# Nanobody design against a PepSY domain-containing protein

The site on this PepSY domain-containing protein from Alteromonadales combines an exposed β-strand with loops that carry both charged and aromatic residues. A binder has to satisfy the strand's backbone hydrogen-bonding groups while fitting among nonpolar side chains and nearby charges. All structures here are models, and every effect on binding is computed, not measured.

Target sequence: MRTLLFTMVLLSSFISSYSLAHSSHGHMNDNAAISVVIKSAKQMTFKDFGYAVGQLPESWKNITVADVTVFSVTGGVYIVSATNAEDKKTLYFQIADDGEVMAVSESSTFK

Starting nanobody (VHH): EVQLVESGGGLVEAGGSLRLSCVASGLTFDDYSMAWFRQVPGQEREFVSHIRADGDSTYYADSVKGRFTISRDNAKNAMYLQMNELKPDDTAVYYCAAVSAGFLFSLRAGLYDFWGQGTQVTVSS

Predicted structure:
């Protein structure tokens, strides 16, 4: 039951993103990538059980769509920036074509 | 010449513990985030854990959360992996790796600049 709900939510998100792309060819997966970043940044503020500190300050819970921008897309891999005005910091998320966050860096340059 | 040298691998019974060490030379250790990867023959290297230069910012693969603890001692140019509650599925060659301190983590082996030669961990049932 939980697995089916999780799968349906993910598929619905991807399908919706594809449906919106007809208005701009460069944006078909942009909304999905932005959503991944917002979700991932919030998750990175939570402490793991038994560990002292999450990787990001709590202010990253407040990131919205307005703070997140697709920086580049190459070979289906998204680089997406998220800017936290409160912390005055920008992070870059490398996202694979299946939606997995592969890396997070303070620099926009990935190999 | 940069060198990363792992040690502490060995044979251990399921449920047991091991502590891996990685000692770095030829780099400014505080400029690097460090990670552990593992590899079973015939498979790609699998991300295990990452630690930033501050020693407090860590990230773990879901398969090892709560069982493994990464740490570092910048004065000794060393990184460690405490592995508890070991399972046969943890059997692999474990590698330490280094990447620019700007990375919070990286799951892709190809993003890492320097690698050790690996240490074998074997968990018997």
């Amino acid at each position: 039951m939980r697995t089916l709900l999780f799968t349906m939510v993910l598929l619905s998100s991807f399908i919706s993103s594809y449906s919106l792309a007809h208005s701009s060819h460069g944006h078909m997966n942009d909304n999905a990538a932005i959503s991944v970043v917002i979700k991932s940044a919030k998750q990175m503020t939570f402490k793991d059980f038994g560990y002292a500190v999450g990787q990001l300050p709590e202010s990253w819970k407040n990131i919205t769509v307005a703070d997140v921008t697709v920086f580049s897309v190459t070979g289906g891999v998204y680089i997406v920036s998220a800017t936290n005005a409160e912390d005055k910091k920008t992070l870059y998320f490398q996202i694979a074509d299946d939606g997995e966050v592969m890396a997070v860096s303070e620099s926009s340059t990935f190999k | 010449e940069v060198q990363l040298v792992e040690s502490g691998g060995g044979l251990v019974e399921a449920g047991g513990s091991l502590r891996l060490s990685c000692v770095a030379s030829g780099l400014t250790f505080d400029d690097y985030s460090m990670a552990w990867f593992r590899q079973v023959p015939g498979q790609e290297r699998e991300f295990v854990s990452h630690i930033r230069a501050d020693g407090d910012s860590t990230y773990y693969a879901d398969s090892v959360k709560g069982r493994f603890t990464i740490s570092r001692d910048n004065a000794k140019n060393a990184m460690y992996l405490q592995m508890n509650e070991l399972k046969p599925d943890d059997t692999a060659v474990y590698y330490c790796a280094a990447v620019s301190a700007g990375f919070l983590f990286s799951l892709r082996a190809g993003l890492y600049d320097f690698w050790g030669q690996g240490t074998q961990v074997t968990v018997s049932s």

Numbering is sequential along each chain and follows no antibody scheme. At the start, the binder's CDR3 forms backbone hydrogen bonds with target Met102, Val104 and Glu106. Salt bridges join binder Arg52, Lys65 and Asp113 to target Glu106, Asp48 and Lys111, respectively.

Each step mutates the reference, meaning the best design so far, and is compared with it. All mutations are in the binder.

## Step 1: Gly102→Lys

Gly102→Lys, in CDR3, is predicted to strengthen binding. The backbone hydrogen bond to target Glu106 remains, and the new side chain lies against target Glu106 and Ser107. Binder Ser57 also gains contact with target Gln55. Lysine probably helps by covering surface that glycine cannot reach, with a charge suited to the acidic neighbor, though no salt bridge appears. This design becomes the reference.

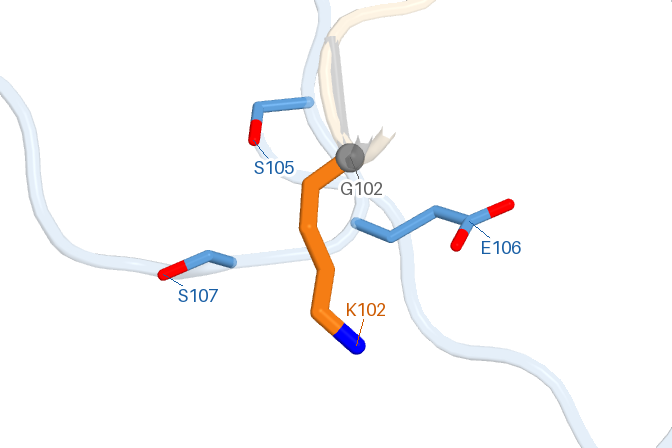
Gly102→Lys beside target Ser105, Glu106 and Ser107, with the old residue in gray, the new in orange and the target's residues in blue. Each close-up shows one of several predicted models, with close polar atoms joined by dashes; the text counts only contacts that most of the models share.

## Step 2: Asp113→Asn

Asp113→Asn, in CDR3, leaves predicted affinity about the same. The neutral amide loses the salt bridge to target Lys111 and finds no lasting partner, while binder Leu107 gains contact with target Glu100. The bridge seems to contribute little, as is common for ion pairs near water. The reference keeps Asp113.

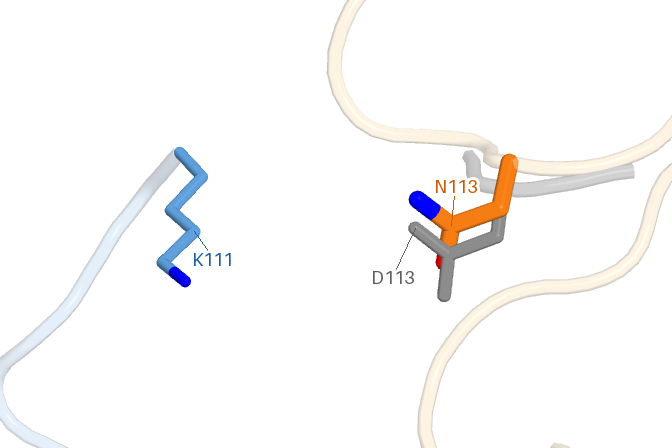
Asp113→Asn, shown with target Lys111.

## Step 3: Phe103→Thr

With Phe103→Thr, in CDR3, the modelled interface deteriorates. The phenyl ring rests on target Ala103, Ser105 and Phe110, whereas threonine only grazes target Val104 and Ser105. Binder Lys102 also loses contact with target Ser107. A short, polar side chain apparently cannot cover this patch, and Phe103 stays.

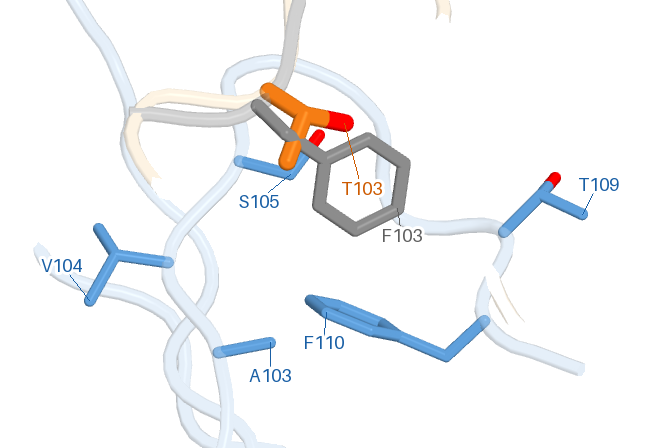
Phe103→Thr among target Ala103, Val104, Ser105, Thr109 and Phe110.

## Step 4: Lys102→Tyr

Lys102→Tyr comes out far behind in the prediction. The variant has no reliable placement on the target, so there are no new contacts to compare with lysine's hold on target Glu106 and Ser107. Since both glycine and lysine fit here, a bulky, rigid ring may be hard to accommodate. Lys102 is retained.

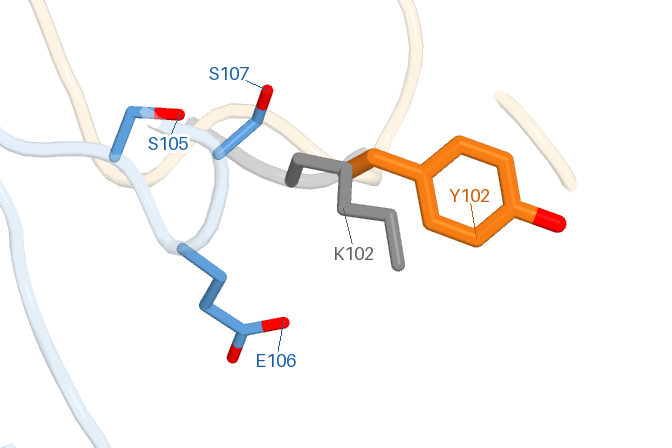
Lys102→Tyr laid onto the earlier design's pose, near target Ser105, Glu106 and Ser107.

## Step 5: Phe105→Trp + Leu107→Ile

The modelled interface improves with the CDR3 pair Phe105→Trp + Leu107→Ile. Tryptophan keeps phenylalanine's contacts with target Val101, Ala103 and Val104 and adds target Met102. Isoleucine touches target Glu100 as well as Met102, and both positions keep their backbone hydrogen bonds.

Nearby, binder Leu104 gains target Ser105 and Glu106, and binder Ser106 meets target Ala103, although binder Lys102 loses its side-chain contact with target Glu106. Fuller coverage of the strand plausibly explains the gain, but neither mutation can be credited alone. Both enter the reference.

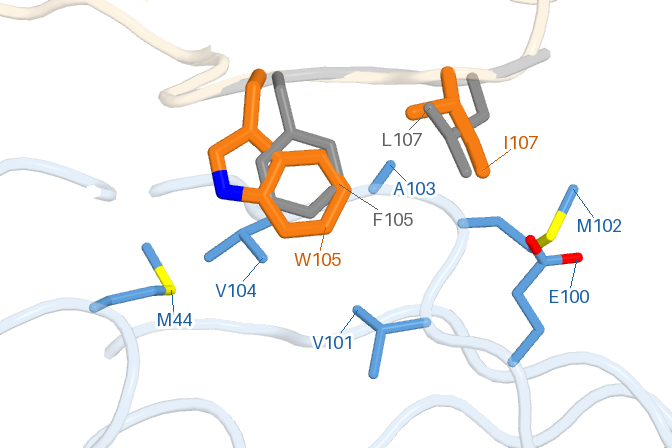
Phe105→Trp + Leu107→Ile with target Met44 and the stretch from Glu100 to Val104.

## Step 6: Ser106→Met + Tyr112→Glu

Predicted affinity is much lower for Ser106→Met + Tyr112→Glu, both in CDR3. In the reference, the serine sits against target Ala103 and the tyrosine only brushes target Lys111. The variant yields no trustworthy complex. Methionine might crowd the strand, or the loop might need the aromatic ring for its shape. Neither mutation is kept.

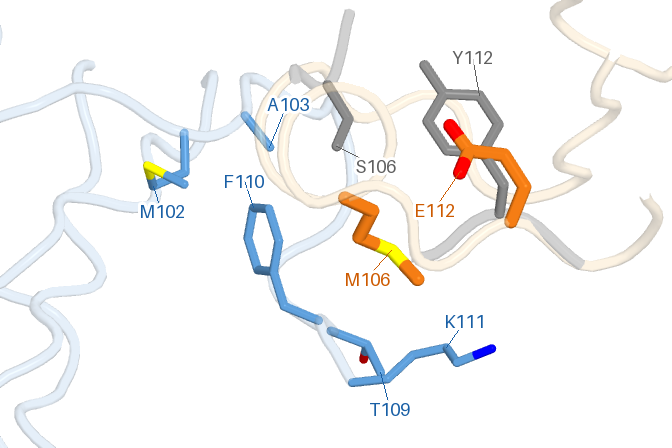
Ser106→Met + Tyr112→Glu overlaid on the earlier pose, with target Met102, Ala103, Thr109, Phe110 and Lys111.

## Step 7: Ser57→Arg + Lys102→Gly

Ser57→Arg + Lys102→Gly is far inferior by the score, and its binding position is uncertain. Glycine gives up the side chain that touches target Ser107, while arginine puts bulk and charge at a CDR2 position that only skims target Gln55. The starting design docks with Gly102, which casts suspicion on the arginine or the combination, though the two are not separated. The reference stands.

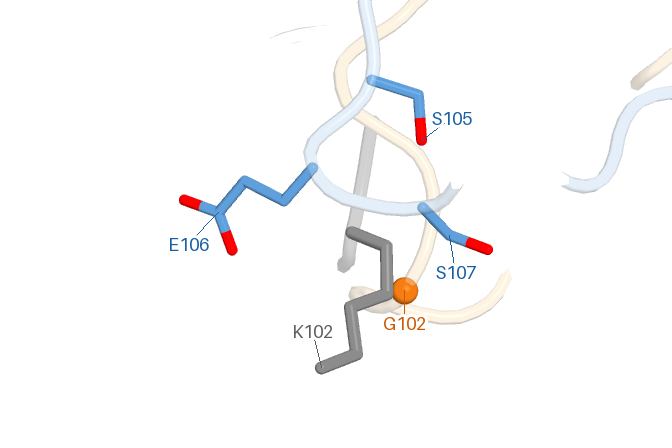
Lys102→Gly placed on the earlier pose, beside target Ser105, Glu106 and Ser107.

## Step 8: Ser106→Asn

Ser106→Asn is predicted to weaken binding sharply. Serine fits against target Ala103, but with asparagine the model cannot settle on a docked arrangement. Because this mutation acts alone, it shows that the position is sensitive, perhaps because there is little room between loop and strand. Ser106 stays.

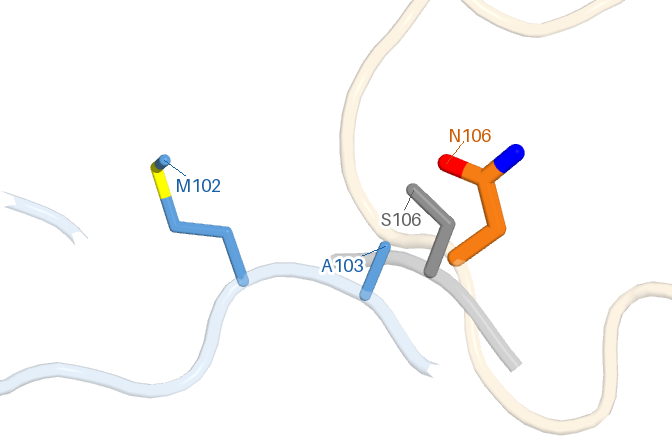
Ser106→Asn next to target Met102 and Ala103.

## Step 9: Asp56→Ser + Asp113→Glu

The prediction puts Asp56→Ser + Asp113→Glu far behind. Binder position 56, in CDR2, has no persistent target contact before or after. Glu113 keeps the negative charge but loses the salt bridge to target Lys111. That bridge is lost at no apparent cost in step 2, so the contacts do not explain a drop this large. Both mutations are discarded.

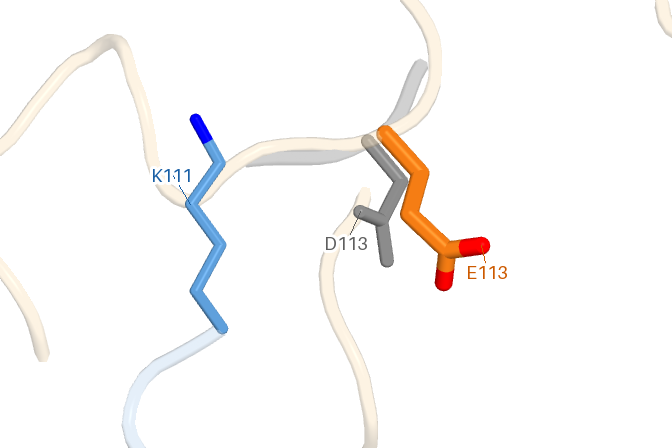
Asp113→Glu, shown with target Lys111.

## Step 10: Ser106→Gly + Tyr112→Asp

Ser106→Gly + Tyr112→Asp makes the modelled interface deteriorate severely, leaving no dependable pose. Glycine removes the side chain beside target Ala103 and may loosen the loop. Aspartate replaces the ring near target Lys111 with a charge, much as glutamate does in step 6. Either mutation could be responsible, and the reference is unchanged.

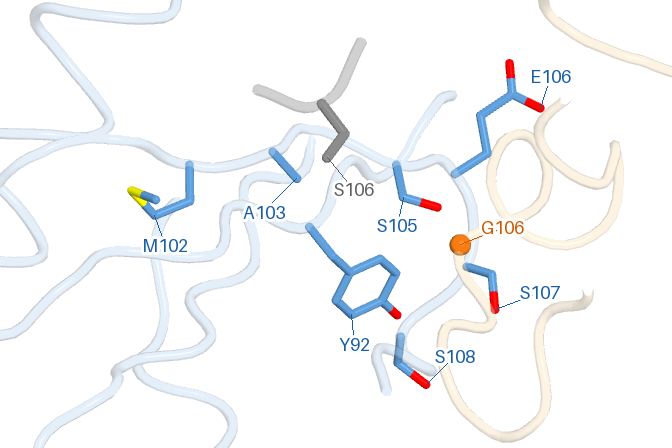
Ser106→Gly superimposed on the earlier pose, with nearby target residues including Tyr92, Met102, Ala103 and Ser105.

## Step 11: Arg108→Asn

Arg108→Asn, in CDR3, comes out ahead in the prediction. Both residues hydrogen-bond to target Gln94 and lie against target Met102, so the contacts alone do not account for the gain. The shorter, neutral amide may make the same interactions at a lower cost in flexibility. Asn108 joins the reference.

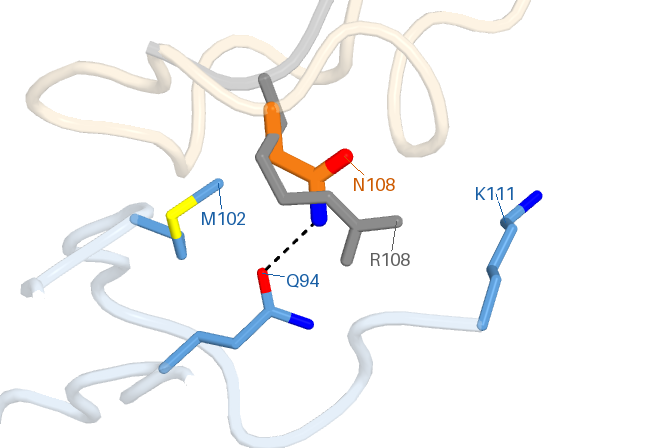
Arg108→Asn with target Gln94, Met102 and Lys111.

## Step 12: Phe103→Tyr

Predicted affinity is lower with Phe103→Tyr. The ring still covers target Ala103, Ser105 and Phe110, and new hydrogen bonds run from binder Tyr103 and Lys102 to the backbones of target Lys111 and Thr109, respectively. However, the binder shifts: its Lys65 loses the salt bridge to target Asp48, and its Leu104 leaves target Ser105. Accommodating the hydroxyl seems to cost more than it returns, so Phe103 remains.

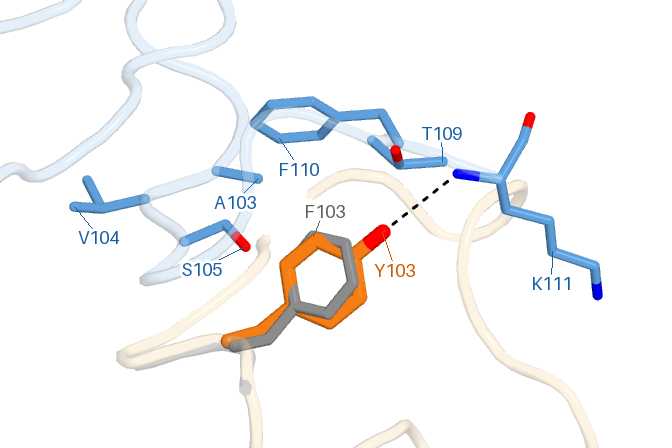
Phe103→Tyr amid target Ala103 to Ser105 and Thr109 to Lys111.

## Step 13: Trp105→Ala

Trp105→Ala is predicted to weaken binding greatly, and no credible complex emerges. Tryptophan spans target Val101, Ala103 and Val104, which a methyl group cannot do. Alanine could in principle keep the backbone hydrogen bond to target Val104, so the large nonpolar side chain is probably what anchors this segment. Trp105 is kept.

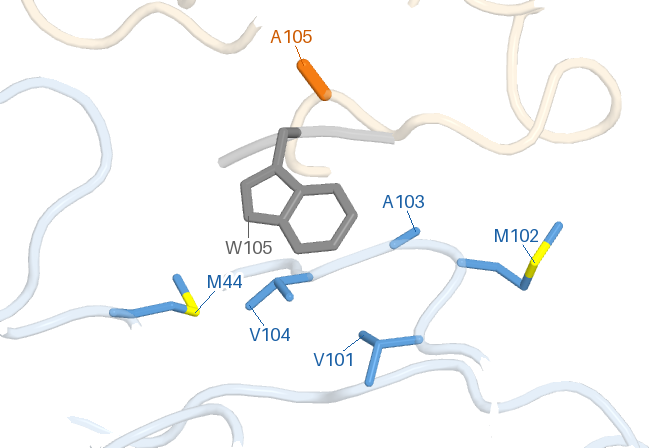
Trp105→Ala set on the earlier pose, with target Met44 and Val101 to Val104.

## Step 14: Leu111→Val

Leu111→Val, in CDR3, is about level with the reference by the score. Both side chains touch target Phe110, suggesting that a smaller aliphatic group suffices for this contact. With no clear gain, the reference retains Leu111.

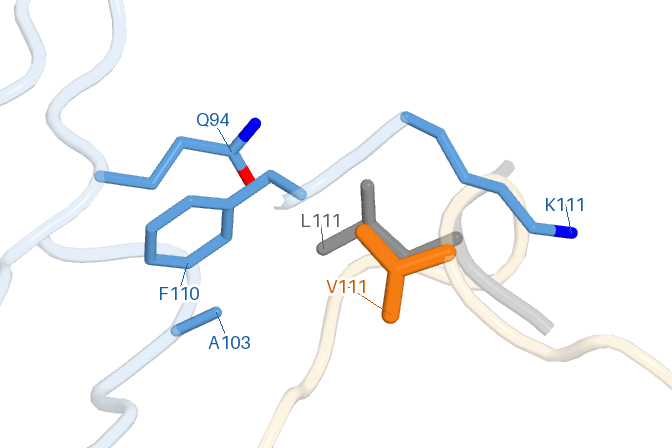
Leu111→Val near target Gln94, Ala103, Phe110 and Lys111.

## Step 15: Asp56→Glu + Phe103→Asn

Asp56→Glu + Phe103→Asn comes out behind in the prediction. Binder position 56 still has no stable partner. Asn103 hydrogen-bonds to target Ser105 and the backbone of target Phe110, and still touches Phe110, but loses target Ala103.

The binder shifts, bringing its Ser100 against target Lys111, breaking the bridge from its Lys65 to target Asp48 and parting its Leu104 from target Glu106. Polar bonds seem a poor substitute for the ring, although Glu56 may share the blame. Neither mutation is adopted.

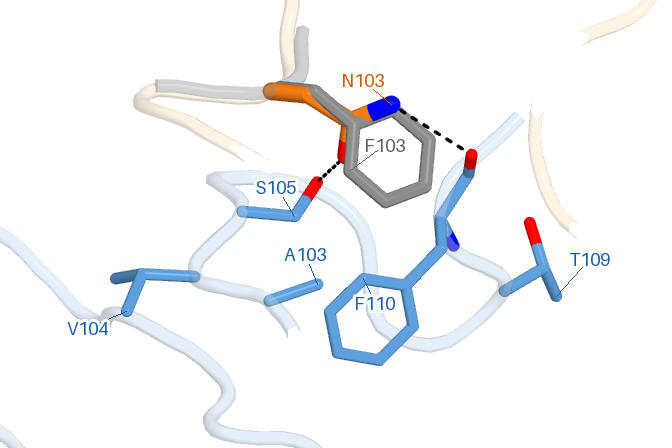
Phe103→Asn among target Ala103, Val104, Ser105, Thr109 and Phe110.

## Step 16: Phe103→Ile + Asn108→Ser

The pair Phe103→Ile + Asn108→Ser is inferior by the score. Isoleucine reaches target Ser105 and Phe110 but not Ala103. Serine loses the hydrogen bond to target Gln94 and makes only slight contact with target Met102. Binder Ser100 gains target Lys111, apparently too little to compensate. Either smaller side chain could explain the decline, and the reference stands.

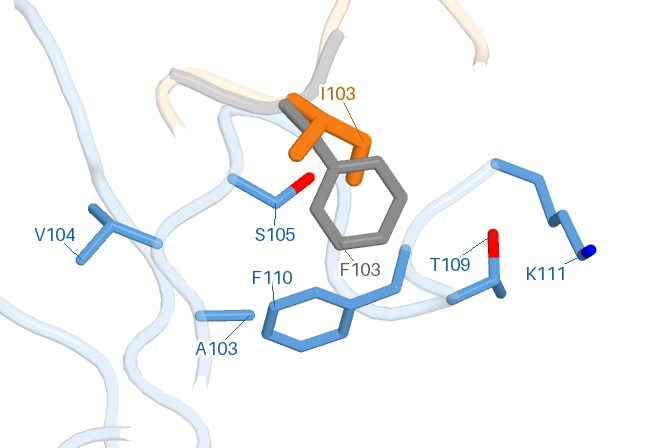
Phe103→Ile with target Ala103 to Ser105 and Thr109 to Lys111.

## Final design and what the target favors

The best design is the one from step 11, carrying Gly102→Lys + Phe105→Trp + Leu107→Ile + Arg108→Asn. It comes out far ahead of the start in the prediction, with a confidently modelled interface.

Final sequence: EVQLVESGGGLVEAGGSLRLSCVASGLTFDDYSMAWFRQVPGQEREFVSHIRADGDSTYYADSVKGRFTISRDNAKNAMYLQMNELKPDDTAVYYCAAVSAKFLWSINAGLYDFWGQGTQVTVSS

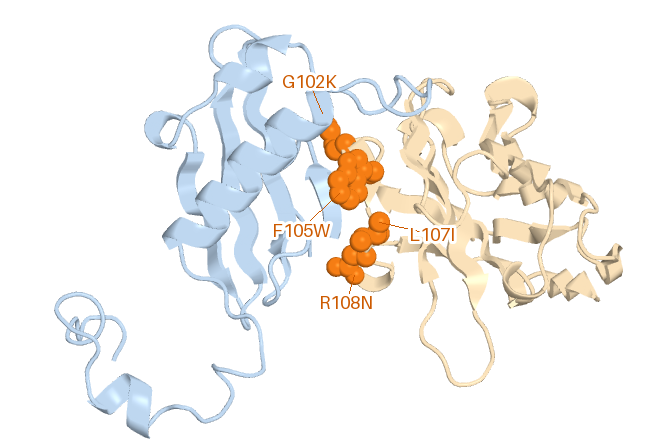
The whole final complex, with the target in pale blue, the binder in pale orange and the side chains that differ from the start as orange spheres.

The predictions favor a CDR3 that pairs with the target's strand, through backbone hydrogen bonds from binder positions 102, 104, 105 and 107 to target Glu106, Val104 and Met102. On the binder, they favor lysine at 102, phenylalanine at 103, a large aromatic at 105, serine at 106 and a neutral amide at 108 facing target Gln94. Aliphatic side chains at 104, 107 and 111 complete the cover, with valine tolerated at 111. Binder Arg52 and Lys65 supply flanking salt bridges but are never mutated, and the bridge from binder Asp113 appears dispensable.

The predictions argue against tyrosine at binder position 102, a smaller or hydroxylated replacement for Phe103, alanine at 105 and asparagine at 106. Acidic residues at 112 are suspect, though seen only alongside mutations at 106. Above all, they favor close coverage of the strand over extra hydrogen bonds that come with a shift of the binder.